Engineer: The target is a molybdopterin cofactor biosynthesis MoaD-related C-terminal domain-containing protein from Chloroflexota, possibly just one domain of it: MTARVEHDYYGVPVWLMKEYLFQLGGRPVGDNQVEGDGWRATLRAAEWRSIGSLRVGGATVVFEGEQATLDALFERLHWKTLRGGG

The starting design is a 91-residue minibinder: SEEELIKMFESVQDKVEEQGPKSPKEAKQVIFQLIRDYAREHGLEHLLSIADYAEDYMSEKIDSGEFSEEFNWEDIFSFVVFYFLNVLAND

Co-folded model of the target and the binder:
């Protein structure tokens, strides 16, 4: 069963998120689409979010694929988006 | 504190918007110069070393990444905001 999951990654712009997905086995299949083994990601700029008077953005990604495949991808992507330790 | 960081970034955001940088490299240069200026002006010298590490990391990502020529500086700014918040949250 194919799942469709949407995640927001604030602080990670679309171009950087694409690089992360390429490193995880993805290939570009459109301007803002990346496809890997058993998964597809469609990216767009996230809606602006306010922190006080700051306005910040990031990437919104729609993932499609088998849930187990996506869960493994999400774990690896989580490590890519961490900033602790460098 | 987080409130002090947000106050700094509110000042930086206004000034970056005024300058209107046109590329990821230009946005990085403007943002980090403004952060350093703010830190020196307000006696927040511990931020200077964080800025050095953050800028080096950002340069590496810009150099290795693909990006559209229609980029906006807000993406770079948002990255820097969350970088600082994450670093100082781990104090």
């Amino acid at each position: 069963m194919t799942a469709r999951v949407e995640h927001d990654y604030y602080g990670v712009p679309v171009w950087l998120m694409k690089e992360y997905l390429f490193q995880l086995g993805g290939r570009p299949v459109g301007d803002n689409q990346v496809e890997g083994d058993g998964w597809r990601a469609t990216l767009r700029a996230a809606e602006w979010r306010s922190i006080g008077s700051l306005r910040v953005g990031g990437a919104t990604v729609v993932f499609e694929g088998e849930q187990a495949t996506l869960d493994a991808l999400f774990e690896r992507l989580h490590w890519k988006t961490l900033r602790g330790g460098g | 504190s987080e409130e002090e960081l947000i106050k700094m970034f509110e000042s930086v955001q206004d000034k970056v918007e005024e300058q209107g940088p046109k590329s990821p490299k230009e946005a990085k240069q403007v943002i980090f110069q403004l952060i350093r200026d703010y830190a020196r002006e307000h006696g927040l010298e511990h931020l200077l070393s964080i800025a050095d590490y953050a800028e080096d990391y950002m340069s590496e990502k810009i150099d290795s990444g693909e990006f559209s020529e229609e980029f906006n500086w807000e993406d770079i700014f948002s990255f820097v905001v969350f970088y600082f918040l994450n670093v100082l949250a781990n104090d």

How does it sit?

Analyst: All structures and binding outcomes here are computed predictions, not measurements. The binder's first helix lies against the target's Ile51 to Arg55. Its fourth helix meets the target's Tyr10, Gly11, Pro13, Leu16, Trp48, Leu54, Val56, Gly57 and Arg83. Binder Lys61 and Phe67 rest on the target's helical Leu16 and Trp15, respectively.

Engineer: Each step modifies the parent, the best design so far. Tell me if Phe9Trp + Phe82Gln compromises binding.

Analyst: Yes, severely, in the prediction. In the parent, Phe9 covers target Leu54, and Phe82 covers target Tyr10, Gly11 and Val56. The variant has no reliable placement. Extra bulk at 9 or a polar amide on a hydrophobic patch could be responsible.

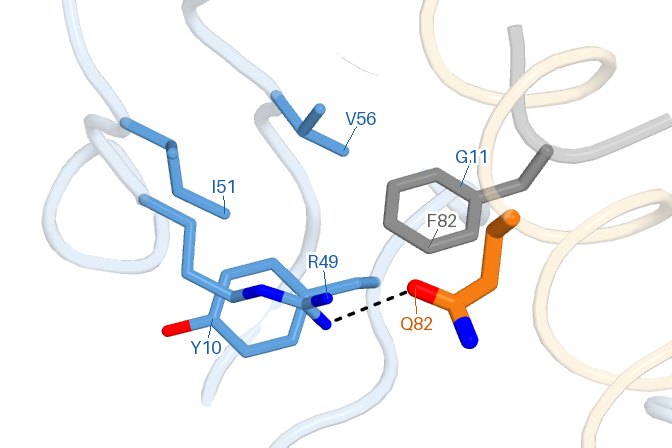
Phe82Gln near target Tyr10, Gly11 and Val56, with the old side chain gray, the new one orange and target residues blue. Dashes in these pictures mark polar contacts in a single prediction; the text follows the consensus of the predictions, so the two can differ.

Engineer: Is Met58Leu + Glu66Gly an improvement or a regression?

Analyst: A predicted improvement, so it becomes the parent. Neither residue at 58 holds a target contact, and loop position 66 only grazes target Trp15 either way. Binder Tyr83 gains packing on target Gly85, but the contacts offer little explanation.

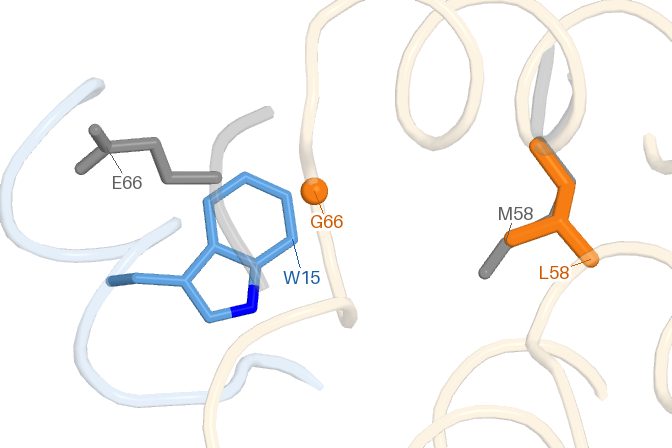
Met58Leu + Glu66Gly with target Trp15, the old binder laid onto the new pose.

Engineer: What's the binding verdict on Phe79Thr + Tyr83Leu?

Analyst: Unfavorable: much weaker predicted binding. Thr79 only brushes target Leu16, where Phe79 packs, and Leu83 gives up the tyrosine's contact with target Gly84 and Gly85. Binder Phe82 also loses target Ile51 and Val56. The smaller side chains probably leave this face underfilled.

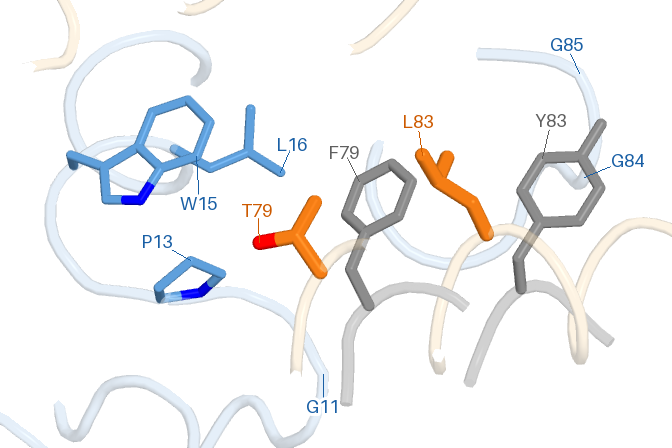
Phe79Thr + Tyr83Leu beside target Leu16, Gly84 and Gly85.

Engineer: Tell me if Asp75Gly + Val81Lys compromises binding.

Analyst: Yes, heavily, and the predicted placement is uncertain. Asp75 has no stable contact in this parent, while Val81 skims target Leu54 and Val56. Glycine may loosen the fourth helix, or lysine may bring charge too near those nonpolar residues.

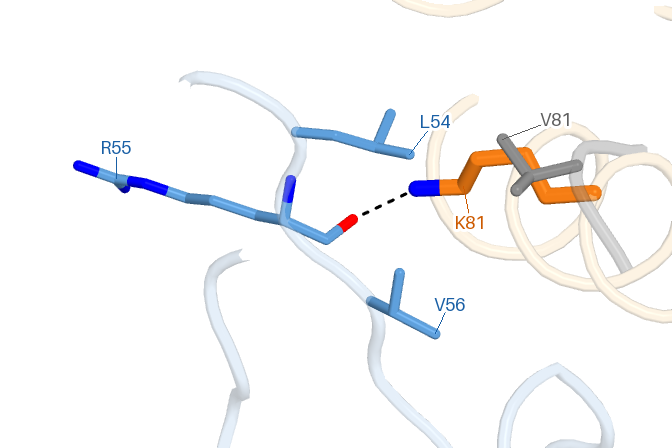
Val81Lys near target Leu54, Arg55 and Val56.

Engineer: Does Asn72Ser + Ser78Pro improve on the parent or regress?

Analyst: It's a predicted regression. Position 72 stays off the target. Pro78 keeps the packing on target Val56 and Gly57 but lacks the serine's hydrogen bond to the Gly57 backbone. Proline cannot donate one and may also strain the helix.

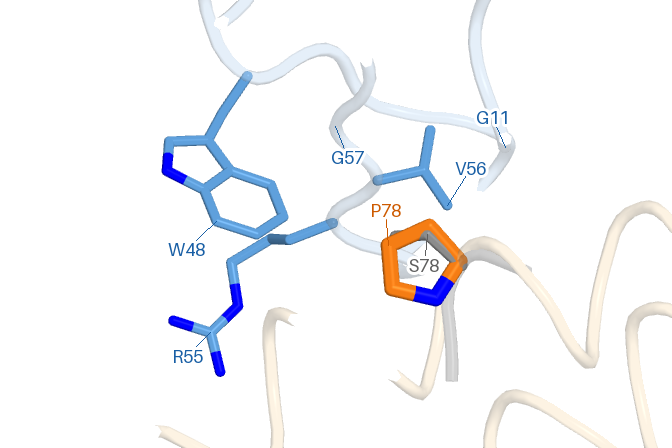
Ser78Pro beside target Val56 and Gly57.

Engineer: What's the verdict on Glu74Tyr + Ser78Gln?

Analyst: Unfavorable: predicted binding falls sharply. Tyr74 retains target Trp48 and hydrogen-bonds to the target's Arg55 backbone, while binder Gln13 loses its own bond there. Gln78 meets Trp48, abandoning target Val56 and Gly57. Glutamine may be too long for the serine's niche.

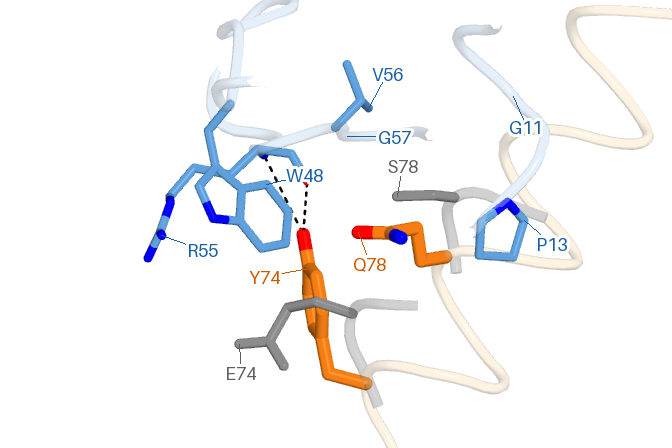
Glu74Tyr + Ser78Gln among target Trp48, Arg55, Val56 and Gly57.

Engineer: Tell me if Glu10Ile + Lys61Arg compromises binding.

Analyst: Yes, predicted binding is weaker. Ile10 still lies on target Ser53 and Leu54 but cannot make the glutamate's hydrogen bonds to Ser53. Arg61 preserves the lysine's salt bridge with target Glu19 but loses its packing on target Leu16. Either loss could matter.

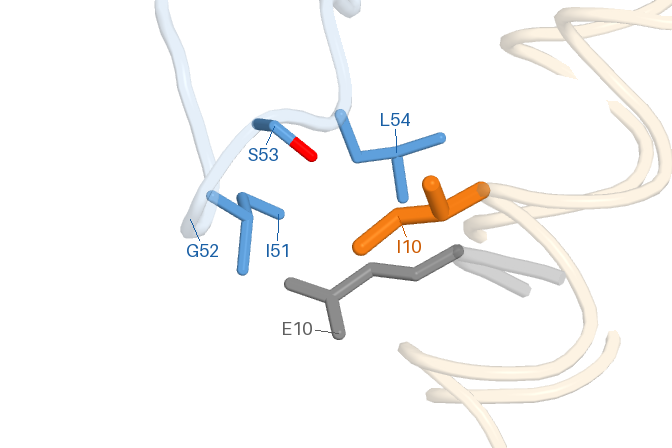
Glu10Ile beside target Ser53 and Leu54.

Engineer: Is Ser64Leu + Glu69Gln an improvement or a regression?

Analyst: An improvement in the prediction, and it is carried forward. Unlike serine, Leu64 reaches target Leu16, Glu19 and Gln23, though lightly. Position 69 stays clear. Binder Gln13 gains a hydrogen bond to the target's Ser53 backbone, and binder Tyr83 shifts from target Gly85 to Arg83. Added nonpolar cover may help, as might removing a negative charge.

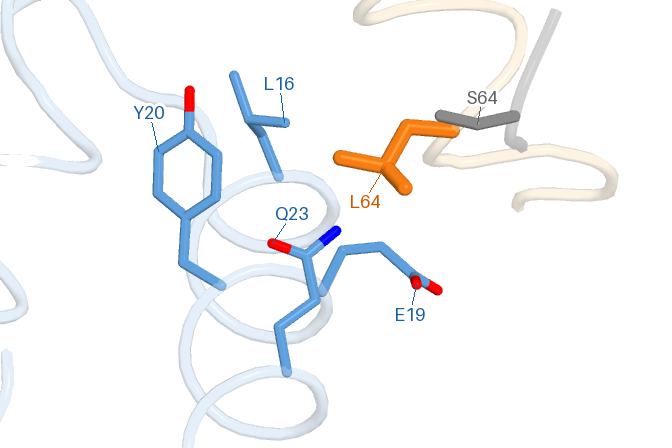
Ser64Leu near target Leu16, Glu19 and Gln23, the old binder laid onto the new pose.

Engineer: What's the binding verdict on Ile62Leu + Val87Leu?

Analyst: Indifferent: no real predicted change, so the parent stays. Leu62 settles against target Trp15, which isoleucine only grazes, and position 87 remains off the interface. The closer contact brings no evident net benefit.

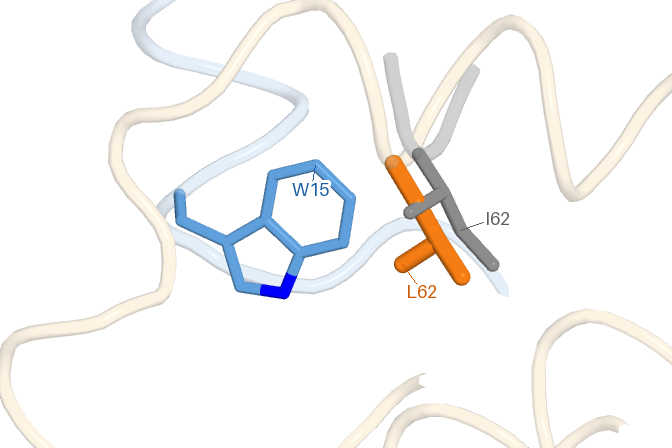
Ile62Leu beside target Trp15.

Engineer: Tell me if Ile6Leu + Ser68Gln compromises binding.

Analyst: No, predicted binding is intact, though no better, and the parent is kept. Leucine, similarly sized and nonpolar, covers target Ile51 as isoleucine does. Position 68 has no lasting contact either way. Binder Gln13 loses its bond to target Ser53 without apparent cost.

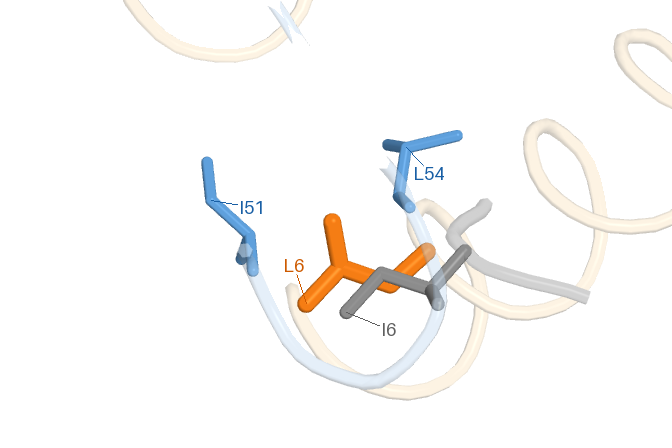
Ile6Leu near target Ile51 and Leu54.

Engineer: Improvement or regression for Ile62Ala + Tyr83Phe?

Analyst: A large predicted regression. Ala62 loses the light touch on target Trp15, and Phe83 rests on target Gly84 instead of Arg83. The missing hydroxyl may matter, or alanine may leave a cavity in the binder that leucine would fill.

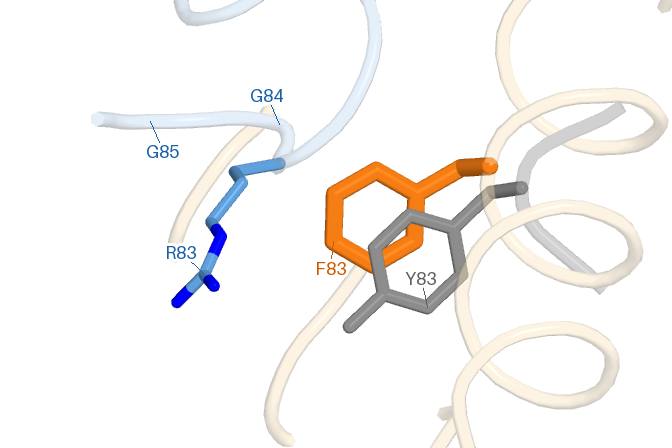
Tyr83Phe near target Arg83, Gly84 and Gly85.

Engineer: What's the verdict on Asp75Glu + Ser78Ile?

Analyst: Unfavorable: far weaker predicted binding, with no dependable pose. In the parent, Asp75 lies on target Pro13 and Ser78 hydrogen-bonds to target Gly57. Like proline and glutamine, isoleucine is bulkier than serine, which suggests limited room, though the longer Glu75 could contribute.

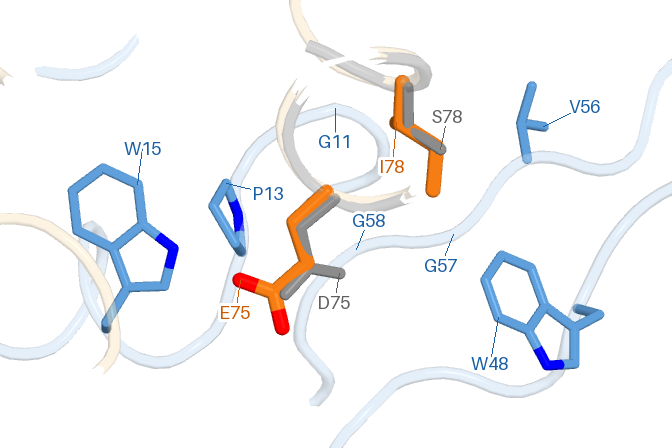
Asp75Glu + Ser78Ile near target Pro13, Val56 and Gly57, the variant laid onto the earlier design's pose.

Engineer: Tell me if Phe77Tyr + Leu85Tyr compromises binding.

Analyst: Yes, drastically; the prediction finds no convincing arrangement. The parent's Phe77 sits on target Leu54, and its Leu85 brushes target Ile51. Both substitutions add size and a hydroxyl, which may be hard to accommodate beside these hydrophobic residues.

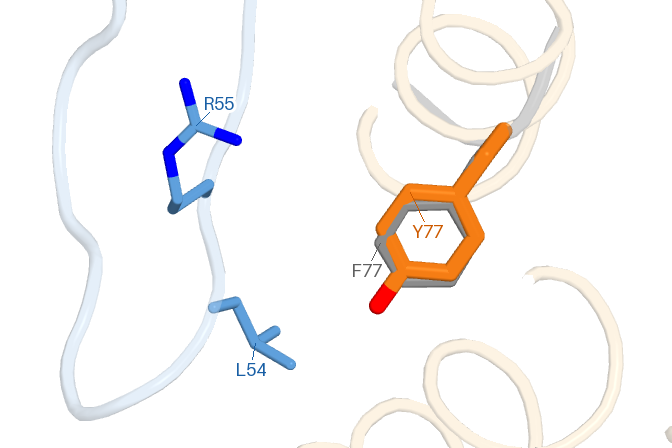
Phe77Tyr near target Leu54 and Arg55.

Engineer: Is Ile6Thr + Leu64Tyr an improvement or a regression?

Analyst: A steep predicted regression. Thr6 only skims target Ile51, and Tyr64 loses the leucine's light contacts with the target helix. Binder Tyr57 and Tyr83 both leave target Arg83. Reduced nonpolar contact at both substituted sites is a plausible cause.

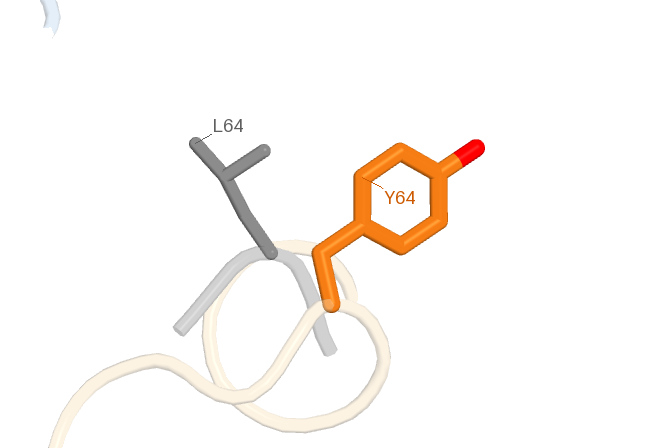
Leu64Tyr, the old binder laid onto the new pose, with no target residue close enough to draw.

Engineer: What's the binding verdict on Lys61Ile + Leu85Val?

Analyst: Unfavorable: a large predicted drop. Ile61 leaves target Leu16 and merely grazes target Trp15, while Val85 no longer reaches target Ile51. Binder Tyr57 gains a hydrogen bond to target Tyr20, but that isn't enough. Neither isoleucine nor arginine reproduces the lysine's packing, suggesting its slender chain fits particularly well.

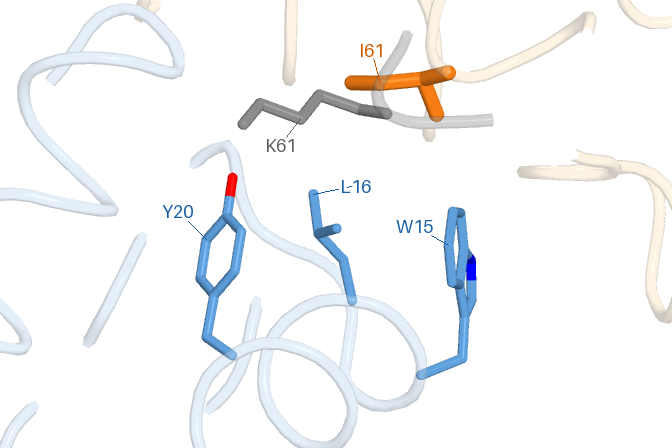
Lys61Ile near target Trp15, Leu16 and Tyr20.

Engineer: Tell me if Phe9Tyr + Gly65Asn compromises binding.

Analyst: Yes, predicted binding suffers greatly. Tyr9 still covers target Leu54, Asn65 loses the glycine's faint contact with target Trp15, and binder Tyr57 and Tyr83 slip off target Arg83. The hydroxyl may be unwelcome, or the loop may need glycine's flexibility; the contacts don't settle it.

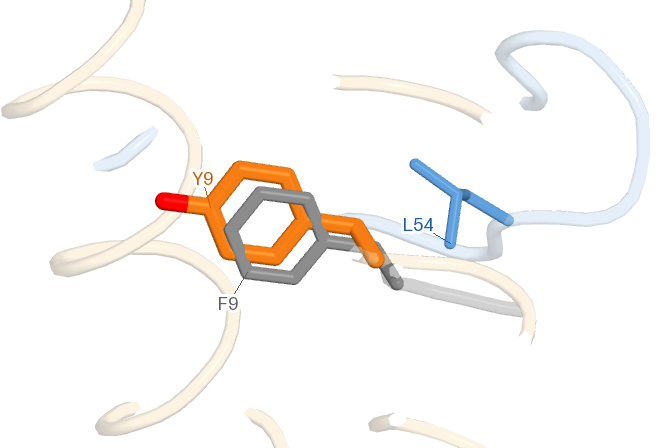
Phe9Tyr beside target Leu54.

Engineer: Is Glu2Ser + Phe82Ile an improvement or a regression?

Analyst: A predicted improvement, making it the new parent. Position 2 has no steady target contact. Ile82 keeps target Tyr10 and Gly11, trading target Ile51 and Val56 for Gly85. Taken with the glutamine variant, this suggests position 82 needs a hydrophobe but not a ring, although Ser2 may share the credit.

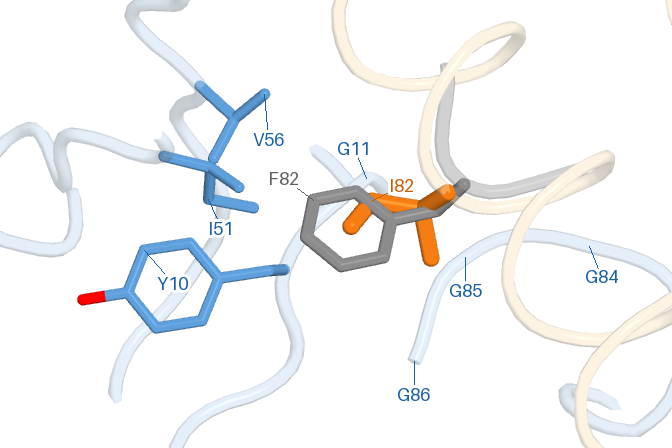
Phe82Ile among target Tyr10, Gly11, Ile51, Val56 and Gly85.

Engineer: What's the verdict on Glu10Tyr + Phe79Leu?

Analyst: Unfavorable: much weaker predicted binding. Tyr10 touches target Ser53 but loses the hydrogen bonds and the packing on target Leu54. Leu79, like threonine earlier, scarcely reaches target Leu16. Both losses echo earlier steps, though this pairing can't apportion them.

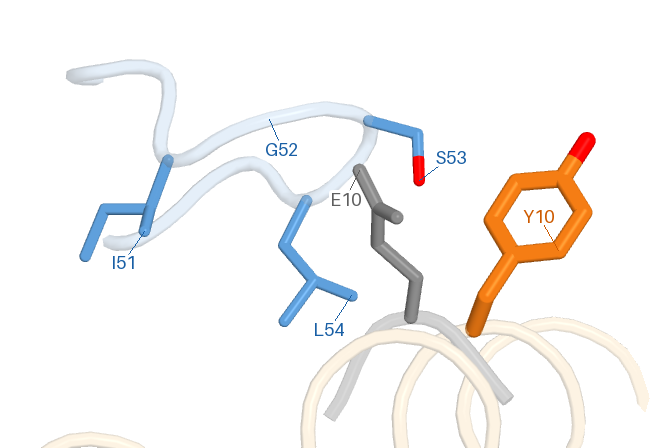
Glu10Tyr near target Ser53 and Leu54.

Engineer: Tell me if Ile6Met + Phe67Tyr compromises binding.

Analyst: Yes, predicted binding declines. Met6 preserves contact with target Ile51 and Leu54, while Tyr67 keeps target Trp15 but loses target Pro13. Binder Leu64 also leaves Trp15, and binder Glu10 loses its bond to the target's Ser53 backbone. The hydroxyl may disturb the packing around Trp15, or flexible methionine may anchor the first helix less well.

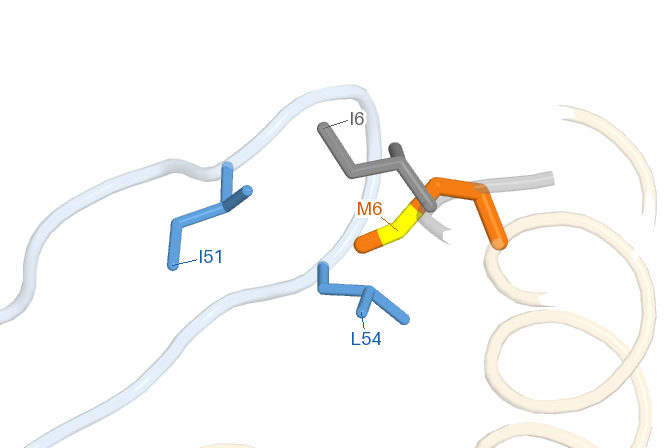
Ile6Met beside target Ile51 and Leu54.

Engineer: Which design comes out best overall?

Analyst: The one carrying Glu2Ser + Met58Leu + Ser64Leu + Glu66Gly + Glu69Gln + Phe82Ile. It is predicted to bind far better than the start, with a confidently modelled interface: SSEELIKMFESVQDKVEEQGPKSPKEAKQVIFQLIRDYAREHGLEHLLSIADYAEDYLSEKIDLGGFSQEFNWEDIFSFVVIYFLNVLAND

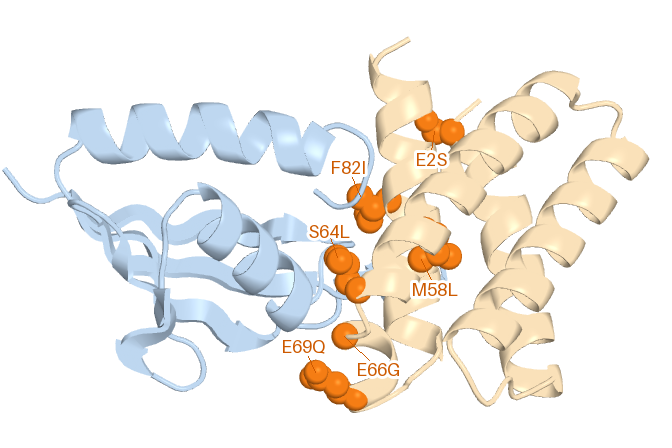
The final complex, target pale blue and binder pale orange, with side chains that differ from the start as orange spheres.

Engineer: What does this target want from a binder?

Analyst: The substitutions all come in pairs, so individual preferences are inferences. The predictions favor nonpolar cover over the target's Ile51, Leu54 and Val56, from isoleucine or leucine at binder position 6, phenylalanines at 9 and 77, and Val81. Alongside, they favor hydrogen-bonding side chains: binder Glu10 and Gln13 to target Ser53 and the Arg55 backbone, and a small Ser78 to the target's Gly57 backbone. Binder Glu74 rests on target Trp48.

Around the target's Pro13, Trp15 and Leu16, they favor binder Phe67, Phe79, Leu64 and Lys61, which also hydrogen-bonds to target Tyr20. Binder Ile82 covers target Tyr10 and Gly11, while binder Tyr57 and Tyr83 lie against target Arg83 and Gly84.

They disfavor enlarging binder position 78, shrinking 62, 79 or 83, removing the carboxylate at 10, and adding hydroxyls, amides or charge on the hydrophobic patches.